Substitutions in an antibody Fv against a Cx9C protein

A lysine on one helix of the target meets the antibody with both parts of its side chain: its charged tip pairs with aspartates, and it also lies against a tryptophan. The target is mitochondrial Cx9C motif-containing protein 4 from leotiomyceta. Every structure and binding outcome here comes from computation, not experiment.

Target sequence: MAQSSPKNDVDAKPPCHPRACAIQDCLTRNNYNEAKCQDAVKALYECCNAFYERYGDDASTPSCPKPSLLRLKMKQQSEGK

Starting Fv: VH: EVQLQESGAELMKPGASVKISCKATGYMFPFYDMEWIKQRPGHSLEWIGEIDPLQRKTYYNEKVKGKVTFTADASSNTAYMQLSSLTSEDSAVYYCARAWDLIDYWGQGTTLTVSS VL: DIELTQSPATLSVTPGDSVSLSCRASQSVGKRLHWYQQKSHESPRLLIKYASELESGIPSRFSGSGSGTDFTLSINSVETEDFGVYFCQQDYDVASTFGGGTKLDIK

Co-folded model of the target and the binder:
């Protein structure tokens, strides 16, 4: 079983909204120092990836980057460690 | 209210460089990507590339490789596009646009004129 | 690059006419095809997203249809405020592309 957060958050209205809110909350707490918020960013991308895997690339949610951009961002994240 | 305010019109000579700004208000600037789009008179819109302020990454159209540089300043909520080695083919209106699931907001455009 | 071909290039109509504008993609973009209106000296305005979804605040006389490679924007009973240029956009790829536009003129 994947962690309940990614599964639960795909079911949110709109999908993945809690993960987008978590990034915004993190940025606010850390004076927009995005380096401190990369775990929250990763969690959003994981939710968005699960959303597109479940519903296909024609689906959309305002919480997620478009599918091709999401894949670029996840690739960049894994390569830039 | 989301607003993207671009810098004013530019009149430039060939060979110069120019930096166009796009100041964002009404949203959390680092969260969304900023895209840049060119429109020459009598031509369609042409995607130049995008910057991800959150990961500090850029992605450029291959056709503009070496011509364009994107930067962003989170402290001023401003994205920048620098064009180098200007020619008459760079004369266009340049738009910044906010993007995530799709492009949802556009700047008013910056007119660049390159003439000798 | 995914090429978008719009037709016709120009369409002259009288207010009250109904029209259809075509956008054809060189390969499938699924439903990731969006329609914009651009009036003289203005930035583009989103009308239809995801081939057929009307953007908030856009009049219901606008509609979109299609998927894959063939897409249509329809305007039922054109009004004077509708004249301008209409662009289709695919964003299936990271690098988006736009059609050449259809100019909607008053006859």
């Amino acid at each position: 079983m994947a962690q309940s957060s990614p599964k639960n958050d795909v079911d949110a209205k709109p999908p993945c909204h809690p993960r987008a809110c978590a990034i915004q909350d993190c940025l606010t707490r850390n004076n927009y120092n995005e380096a401190k918020c990369q775990d929250a960013v990763k969690a959003l991308y994981e939710c968005c990836n699960a959303f597109y895997e479940r519903y296909g690339d024609d689906a959309s949610t305002p919480s997620c980057p478009k599918p091709s951009l999401l894949r670029l961002k996840m690739k960049q994240q894994s390569e830039g460690k | 209210e989301v607003q993207l305010q671009e810098s004013g019109a530019e009149l430039m000579k060939p060979g110069a460089s120019v930096k166009i700004s796009c100041k964002a208000t009404g949203y959390m600037f680092p969260f969304y990507d900023m895209e840049w789009i060119k429109q020459r008179p009598g031509h369609s819109l042409e995607w130049i590339g995008e910057i991800d302020p959150l990961q500090r990454k850029t992605y450029y159209n291959e056709k503009v490789k070496g011509k364009v540089t994107f930067t962003a300043d989170a402290s001023s909520n401003t994205a920048y596009m620098q064009l180098s080695s200007l020619t008459s083919e760079d004369s266009a209106v340049y738009y910044c646009a906010r993007a995530w699931d799709l492009i949802d907001y556009w700047g008013q455009g910056t007119t660049l004129t390159v003439s000798s | 690059d995914i090429e978008l071909t719009q037709s016709p290039a120009t369409l002259s109509v009288t207010p009250g006419d109904s029209v259809s504008l075509s956008c054809r993609a060189s390969q499938s973009v699924g439903k990731r095809l969006h329609w914009y209106q651009q009036k003289s000296h203005e930035s583009p305005r989103l009308l239809i997203k995801y081939a057929s979804e009307l953007e908030s605040g856009i009049p219901s006389r606008f509609s979109g249809s299609g998927s894959g490679t063939d897409f249509t924007l329809s305007i039922n009973s054109v009004e004077t405020e509708d004249f301008g240029v209409y662009f289709c956009q695919q964003d299936y790829d990271v690098a988006s592309t736009f059609g050449g536009g259809t100019k909607l003129d008053i006859k």

Numbering is sequential along each chain and follows no antibody scheme. The lysine is target Lys73, and its partners are VH Asp33, Asp52 and Trp100. VH CDR1 and CDR2 mostly face the target's helices, while VH CDR3 and VL gather around the loop running from target Asp58 to Lys66. The starting Fv is the first running best.

Trial 1 puts leucine in place of VL Arg32, in CDR1. The variant is predicted to bind less strongly. Arginine lies along target Lys66 and Pro67, whereas leucine only grazes target Asp57 and Pro67. The shorter, branched side chain seems to lack the reach.

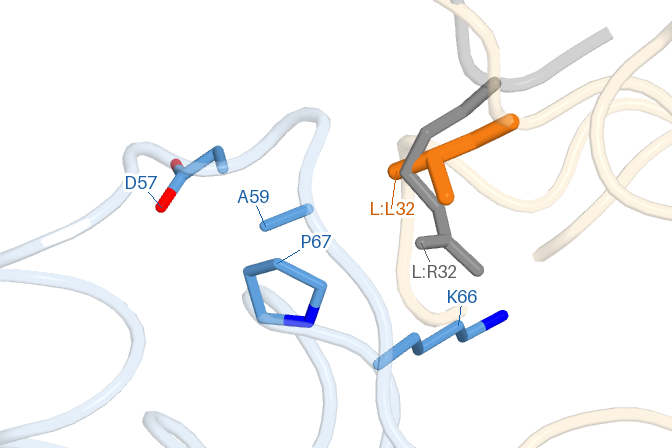
Leucine (orange) in place of VL Arg32 (gray), with target Asp57, Ala59, Lys66 and Pro67 in blue. Only one of the repeated predictions is pictured each time, with dashes for its possible hydrogen bonds; a bond that most other predictions lack is treated as absent in the text.

With tyrosine in place of VH Trp100, in CDR3, modelled binding appears greatly diminished. Tyrosine keeps the hydrogen bond to the backbone of target Ser63, but loses the contacts with target Pro65 and Lys73 and the backbone bond to Lys66. A single ring probably cannot span loop and helix as the indole does.

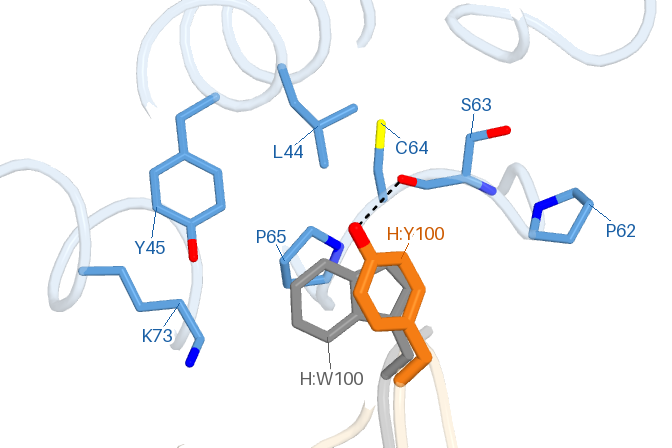
Tyrosine in place of VH Trp100, with target Pro62, Ser63, Cys64, Pro65 and Lys73.

Phenylalanine in place of VH Tyr59, in CDR2, together with methionine in place of VL Arg32, is worth a look, because the pair is predicted to impair binding. Phenylalanine still rests on target Leu72, while methionine holds target Lys66 but gives up Pro67. That casts suspicion on methionine, though the trial cannot separate the two.

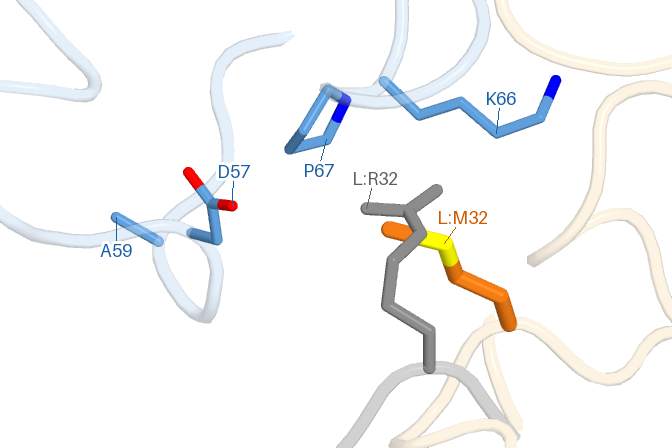
Methionine in place of VL Arg32, with target Asp57, Ala59, Lys66 and Pro67.

Trial 4 puts lysine in place of VH Pro53, in CDR2. This variant is expected to bind more strongly, and it becomes the running best. Both residues only brush target Glu34, and VH Glu50 now settles against target Leu69. Attraction to Glu34 or a more flexible loop could contribute, but the direct contacts do not explain the gain.

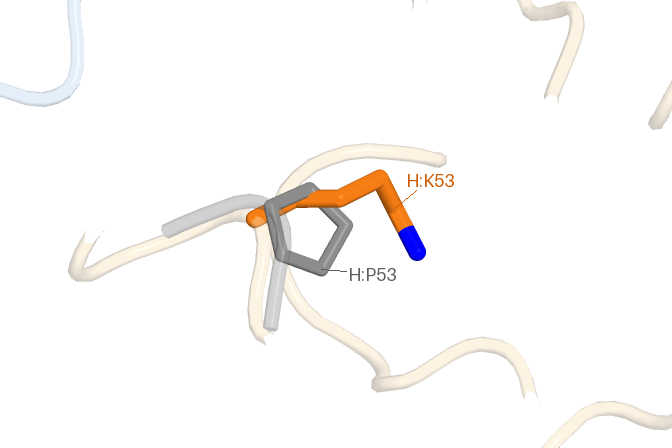
Lysine in place of VH Pro53, with no target residue near enough to draw.

With glycine in place of VH Asp33, in CDR1, computed binding appears diminished. Aspartate forms a salt bridge with target Lys73, while glycine makes no lasting contact. Taking a countercharge away from that lysine is the likely cost.

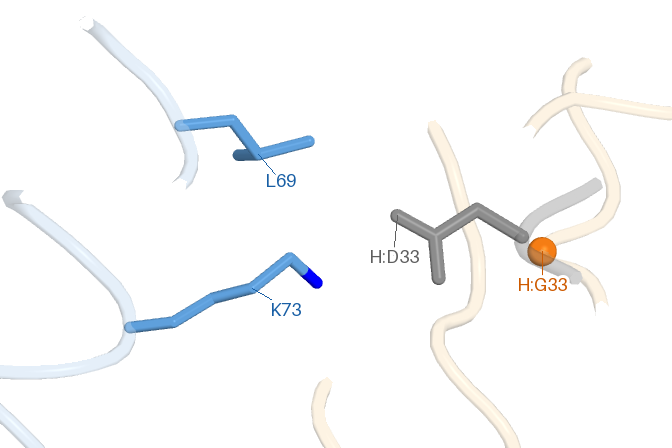
Glycine in place of VH Asp33, with target Leu69 and Lys73.

Trial 6 combines leucine in place of VL Arg32 with glutamine in place of VL Tyr92, in CDR3, and is predicted to impair binding. Glutamine preserves the hydrogen bond to target Ser68, which comes from the antibody's backbone. Leucine reaches target Pro67 but not Lys66. This echoes leucine alone, leaving the effect of glutamine unknown.

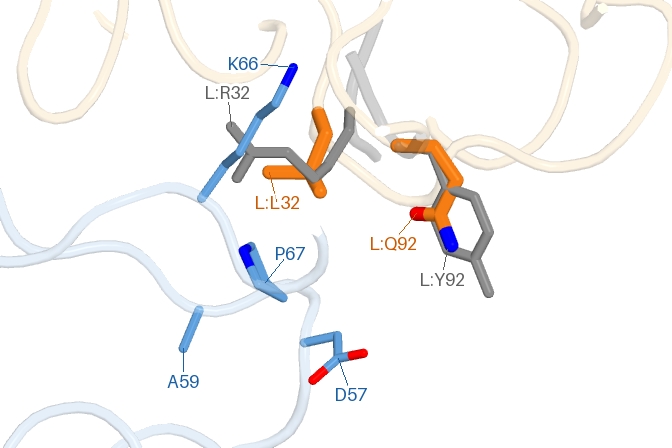
Leucine in place of VL Arg32 and glutamine in place of VL Tyr92, with target Asp57, Lys66 and Pro67.

The variant with tyrosine in place of VL Val94, in CDR3, is predicted to bind far less strongly. Its backbone still bonds to target Lys66 and Ser68. Valine, however, nestles against target Ser68, Leu69 and Leu72, and tyrosine keeps only Leu72. The start of this helix seems to suit a compact hydrophobic group.

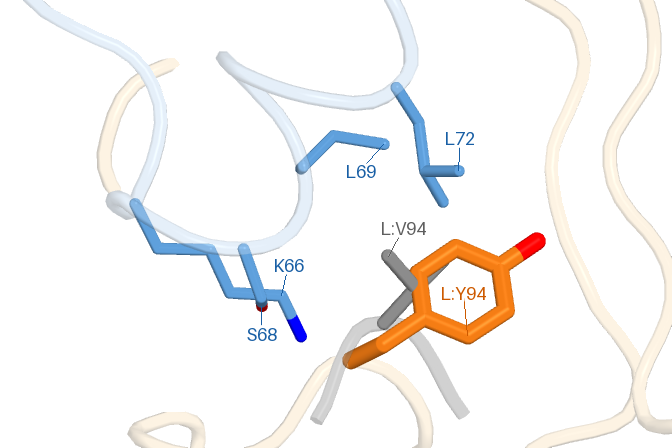
Tyrosine in place of VL Val94, with target Lys66, Ser68, Leu69 and Leu72.

With asparagine in place of VL Ser96, also in CDR3, modelled binding appears diminished. Serine has no stable contact, and asparagine adds a hydrogen bond to target Lys66, so the contacts do not account for the decline. A new polar bond may fail to repay the cost of shedding water.

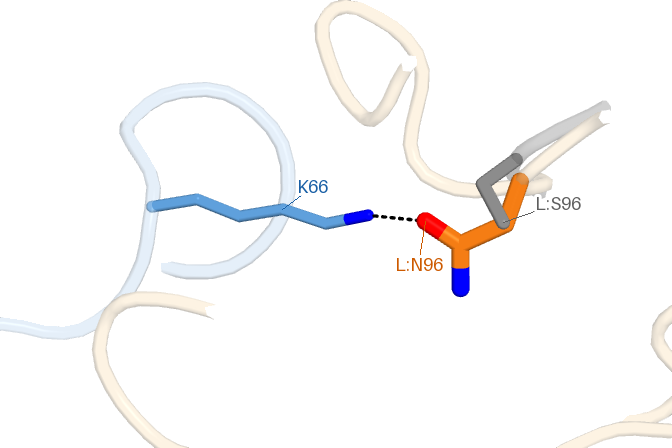
Asparagine in place of VL Ser96, with target Lys66.

Asparagine in place of VH Trp100 deserves a look, because it is predicted to impair binding severely. Tryptophan engages target Ser63 through Lys66 as well as Lys73, whereas asparagine merely skims target Pro62. Neighbouring VH Asp101 also loses its hold on that proline. A small amide apparently leaves the indole's space unfilled.

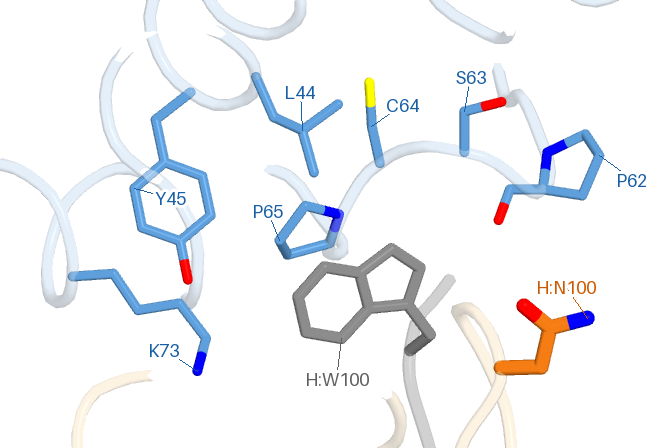
Asparagine in place of VH Trp100, with target Pro62, Ser63, Cys64, Pro65 and Lys73.

Trial 10 puts alanine in place of VH Asp33 and aspartate in place of VL Tyr92. The variant is expected to bind far less strongly. The backbone bond to target Ser68 survives, but alanine forfeits the salt bridge to target Lys73, and VH Trp100 slips off target Cys64 and Pro65. The missing bridge probably matters, though either substitution may contribute.

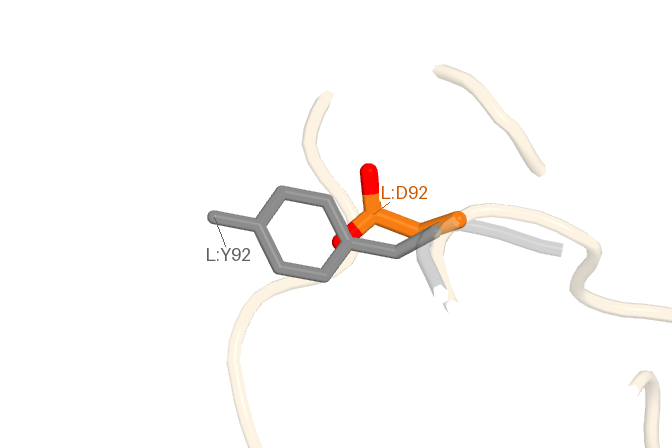
Aspartate in place of VL Tyr92, with no target residue near enough to draw.

With phenylalanine in place of both VH Leu54 and VH Tyr59, in CDR2, computed binding appears about the same, and neither is kept. At position 54 the ring retains leucine's contacts with target Gln38 and Val41 and also meets Ile23, Leu27 and Glu34. Position 59 stays on target Leu72. Losses elsewhere, including VH Glu50 leaving target Leu69, may offset the wider contact.

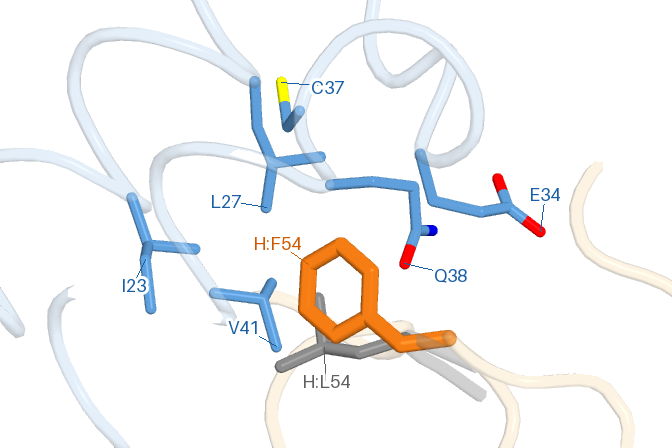
Phenylalanine in place of VH Leu54, with target Ile23, Leu27, Glu34, Gln38 and Val41.

Phenylalanine in place of VH Met28, in CDR1, merits attention, because it is predicted to improve binding. It joins Lys53 in the running best. Both side chains cover target Gln24, Leu27 and Tyr32, so local contacts offer no clear reason. Farther away, VH Asp101 gains a contact with target Thr61 and a backbone bond to Cys64, and the benefit may be indirect.

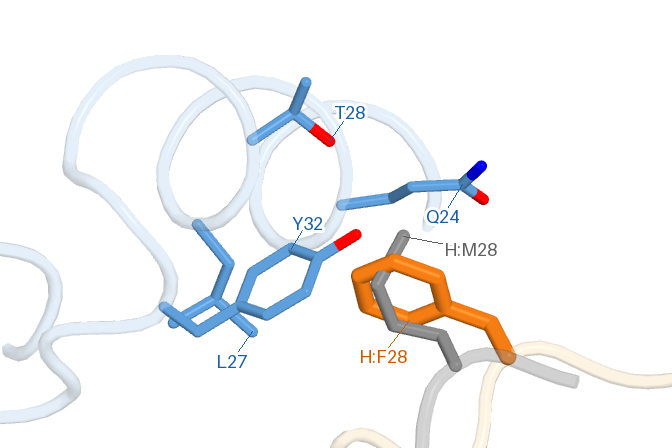
Phenylalanine in place of VH Met28, with target Gln24, Leu27, Thr28 and Tyr32.

Trial 13 puts aspartate in place of VL Tyr50, in CDR2. The variant is predicted to bind far less strongly. Tyrosine leans on target Ser60, which aspartate hardly reaches, and the backbone bond from VH Asp101 to target Cys64 disappears. Losing the ring, or adding negative charge near an acidic stretch of the target, could be responsible.

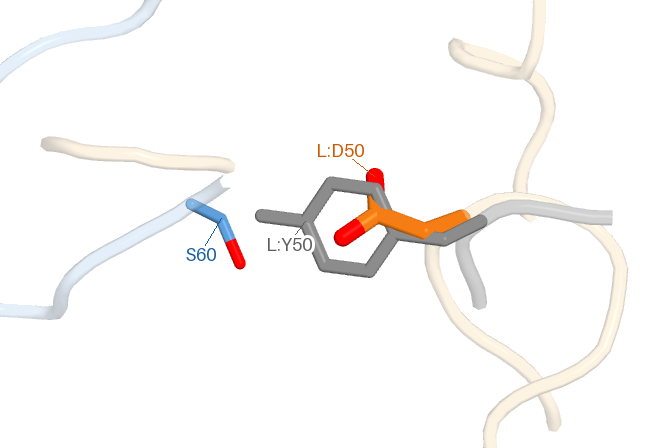
Aspartate in place of VL Tyr50, with target Ser60.

With asparagine in place of VH Glu50 and leucine in place of VH Lys57, both in CDR2, modelled binding appears enhanced, and both enter the running best. Leucine sits against target Gln76, which lysine only grazes, while asparagine draws back from target Leu69. The gain comes despite lost hydrogen bonds from VH Gln55 to target Tyr45 and from VH Tyr59 to target Gln76. Closer packing or less buried charge may help, but neither substitution can be credited alone.

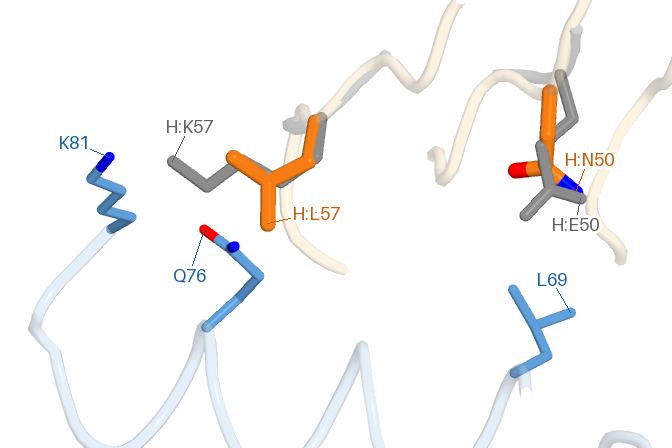
Leucine in place of VH Lys57 and asparagine in place of VH Glu50, with target Leu69, Gln76 and Lys81.

Aspartate in place of VL Arg32 is worth examining, because it is predicted to impair binding. Arginine's contacts with target Lys66 and Pro67 vanish, and the new carboxylate lies close to target Asp58. Repulsion probably adds to the problem of short reach.

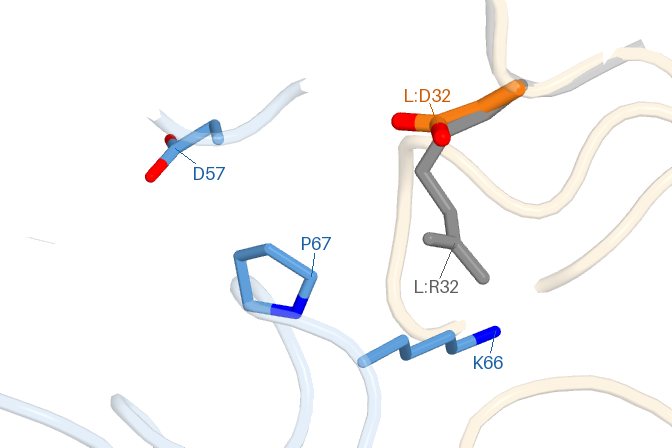
Aspartate in place of VL Arg32, with target Asp57, Lys66 and Pro67.

Trial 16 puts tryptophan in place of VH Asp33 and asparagine in place of VL Gly30, each in its chain's CDR1. The variant is expected to bind far less strongly. Tryptophan hydrogen bonds to target Tyr45 and touches Pro65, Leu69 and Lys73, while asparagine meets target Asp58 more fully than glycine does. Yet target Lys73 loses its salt bridges to VH positions 33 and 52. Neutral contacts seem a poor exchange, although the substitutions are not tested apart.

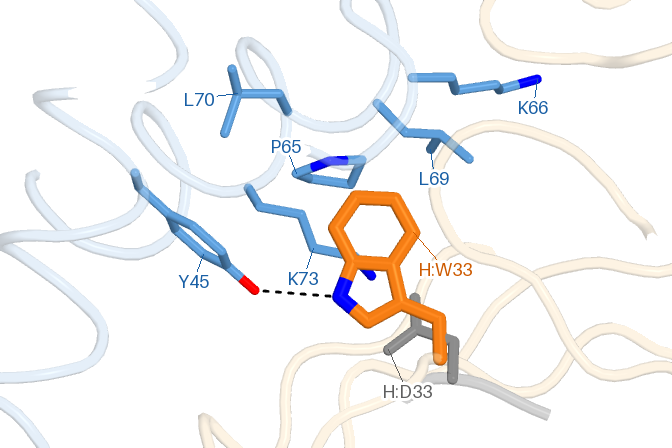
Tryptophan in place of VH Asp33, with target Tyr45, Pro65, Leu69 and Lys73.

With asparagine in place of VH Phe28, computed binding appears essentially unaffected, and phenylalanine stays. Asparagine keeps target Gln24 but releases Leu27 and Tyr32. Meanwhile VH Phe31 picks up target Gln24, and VH Gln55 regains its bond to target Tyr45. These shifts may compensate, so the earlier gain here cannot simply be ascribed to hydrophobic bulk.

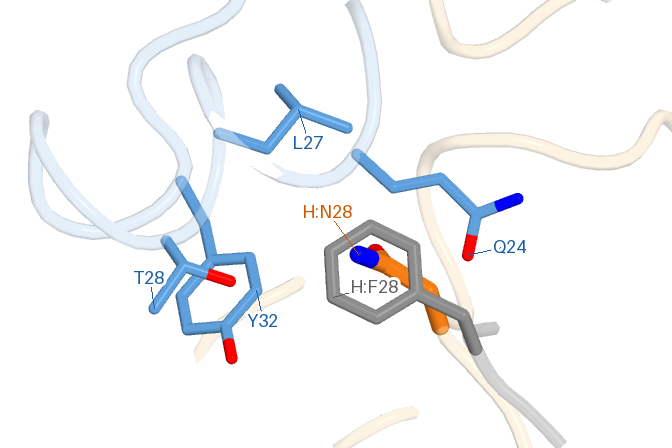
Asparagine in place of VH Phe28, with target Gln24, Leu27, Thr28 and Tyr32.

Phenylalanine in place of VL Tyr50 is worth a look, because it hardly moves predicted binding. Tyrosine is retained. Either ring rests on target Ser60, so the hydroxyl seems dispensable, and its absence is unlikely to explain the result with aspartate.

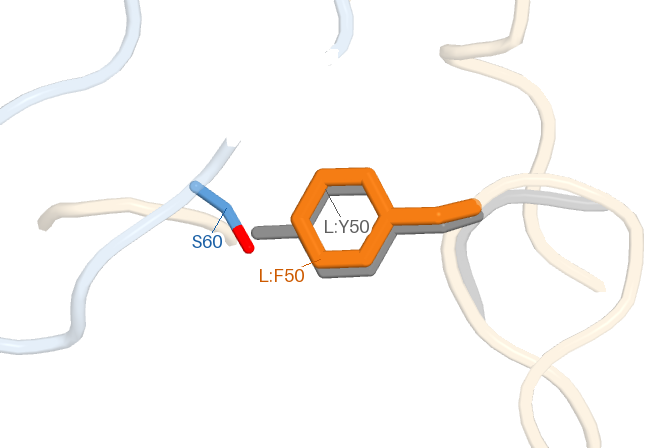
Phenylalanine in place of VL Tyr50, with target Ser60.

The best design overall comes from trial 14. It carries VH Phe28, Asn50, Lys53 and Leu57, with VL unchanged. It is predicted to bind far more strongly than the starting Fv, and its interface is modelled with confidence.

Final Fv: VH: EVQLQESGAELMKPGASVKISCKATGYFFPFYDMEWIKQRPGHSLEWIGNIDKLQRLTYYNEKVKGKVTFTADASSNTAYMQLSSLTSEDSAVYYCARAWDLIDYWGQGTTLTVSS VL: DIELTQSPATLSVTPGDSVSLSCRASQSVGKRLHWYQQKSHESPRLLIKYASELESGIPSRFSGSGSGTDFTLSINSVETEDFGVYFCQQDYDVASTFGGGTKLDIK

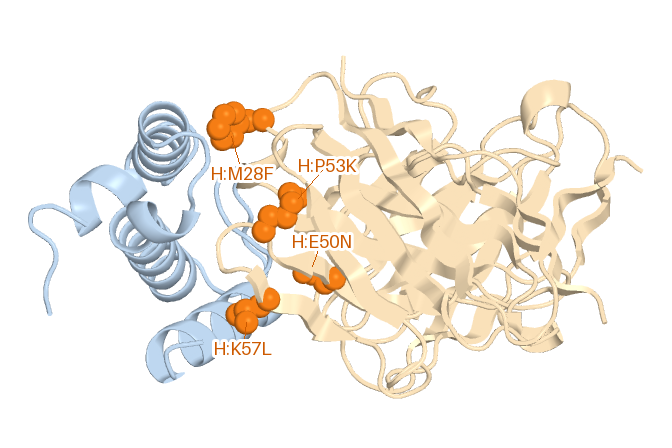
The final complex, with the target pale blue, the Fv pale orange and the side chains that differ from the start as orange spheres.

Against this target, the predictions favor tryptophan at VH 100, spanning the target's loop and Lys73, with aspartates at VH 33 and 52 to balance that lysine. Of these aspartates, only Asp33 is tested directly. In VL they favor a long, positive arginine at 32 beside target Lys66 and Pro67, an aromatic ring at 50 against target Ser60, and a compact valine at 94 against target Leu69 and Leu72, while the CDR3 backbone bonds to target Lys66 and Ser68.

The predicted gains lie around that core: lysine at VH 53, asparagine at VH 50 together with leucine at VH 57, and phenylalanine at VH 28, where asparagine does about as well. The predictions argue against shrinking VH Trp100, removing the charge at VH 33, placing aspartate at VL 32 or 50, and crowding VL 94 with tyrosine or VL 96 with asparagine. They favor preserving the fit around target Lys66 and Lys73 over simply adding contacts.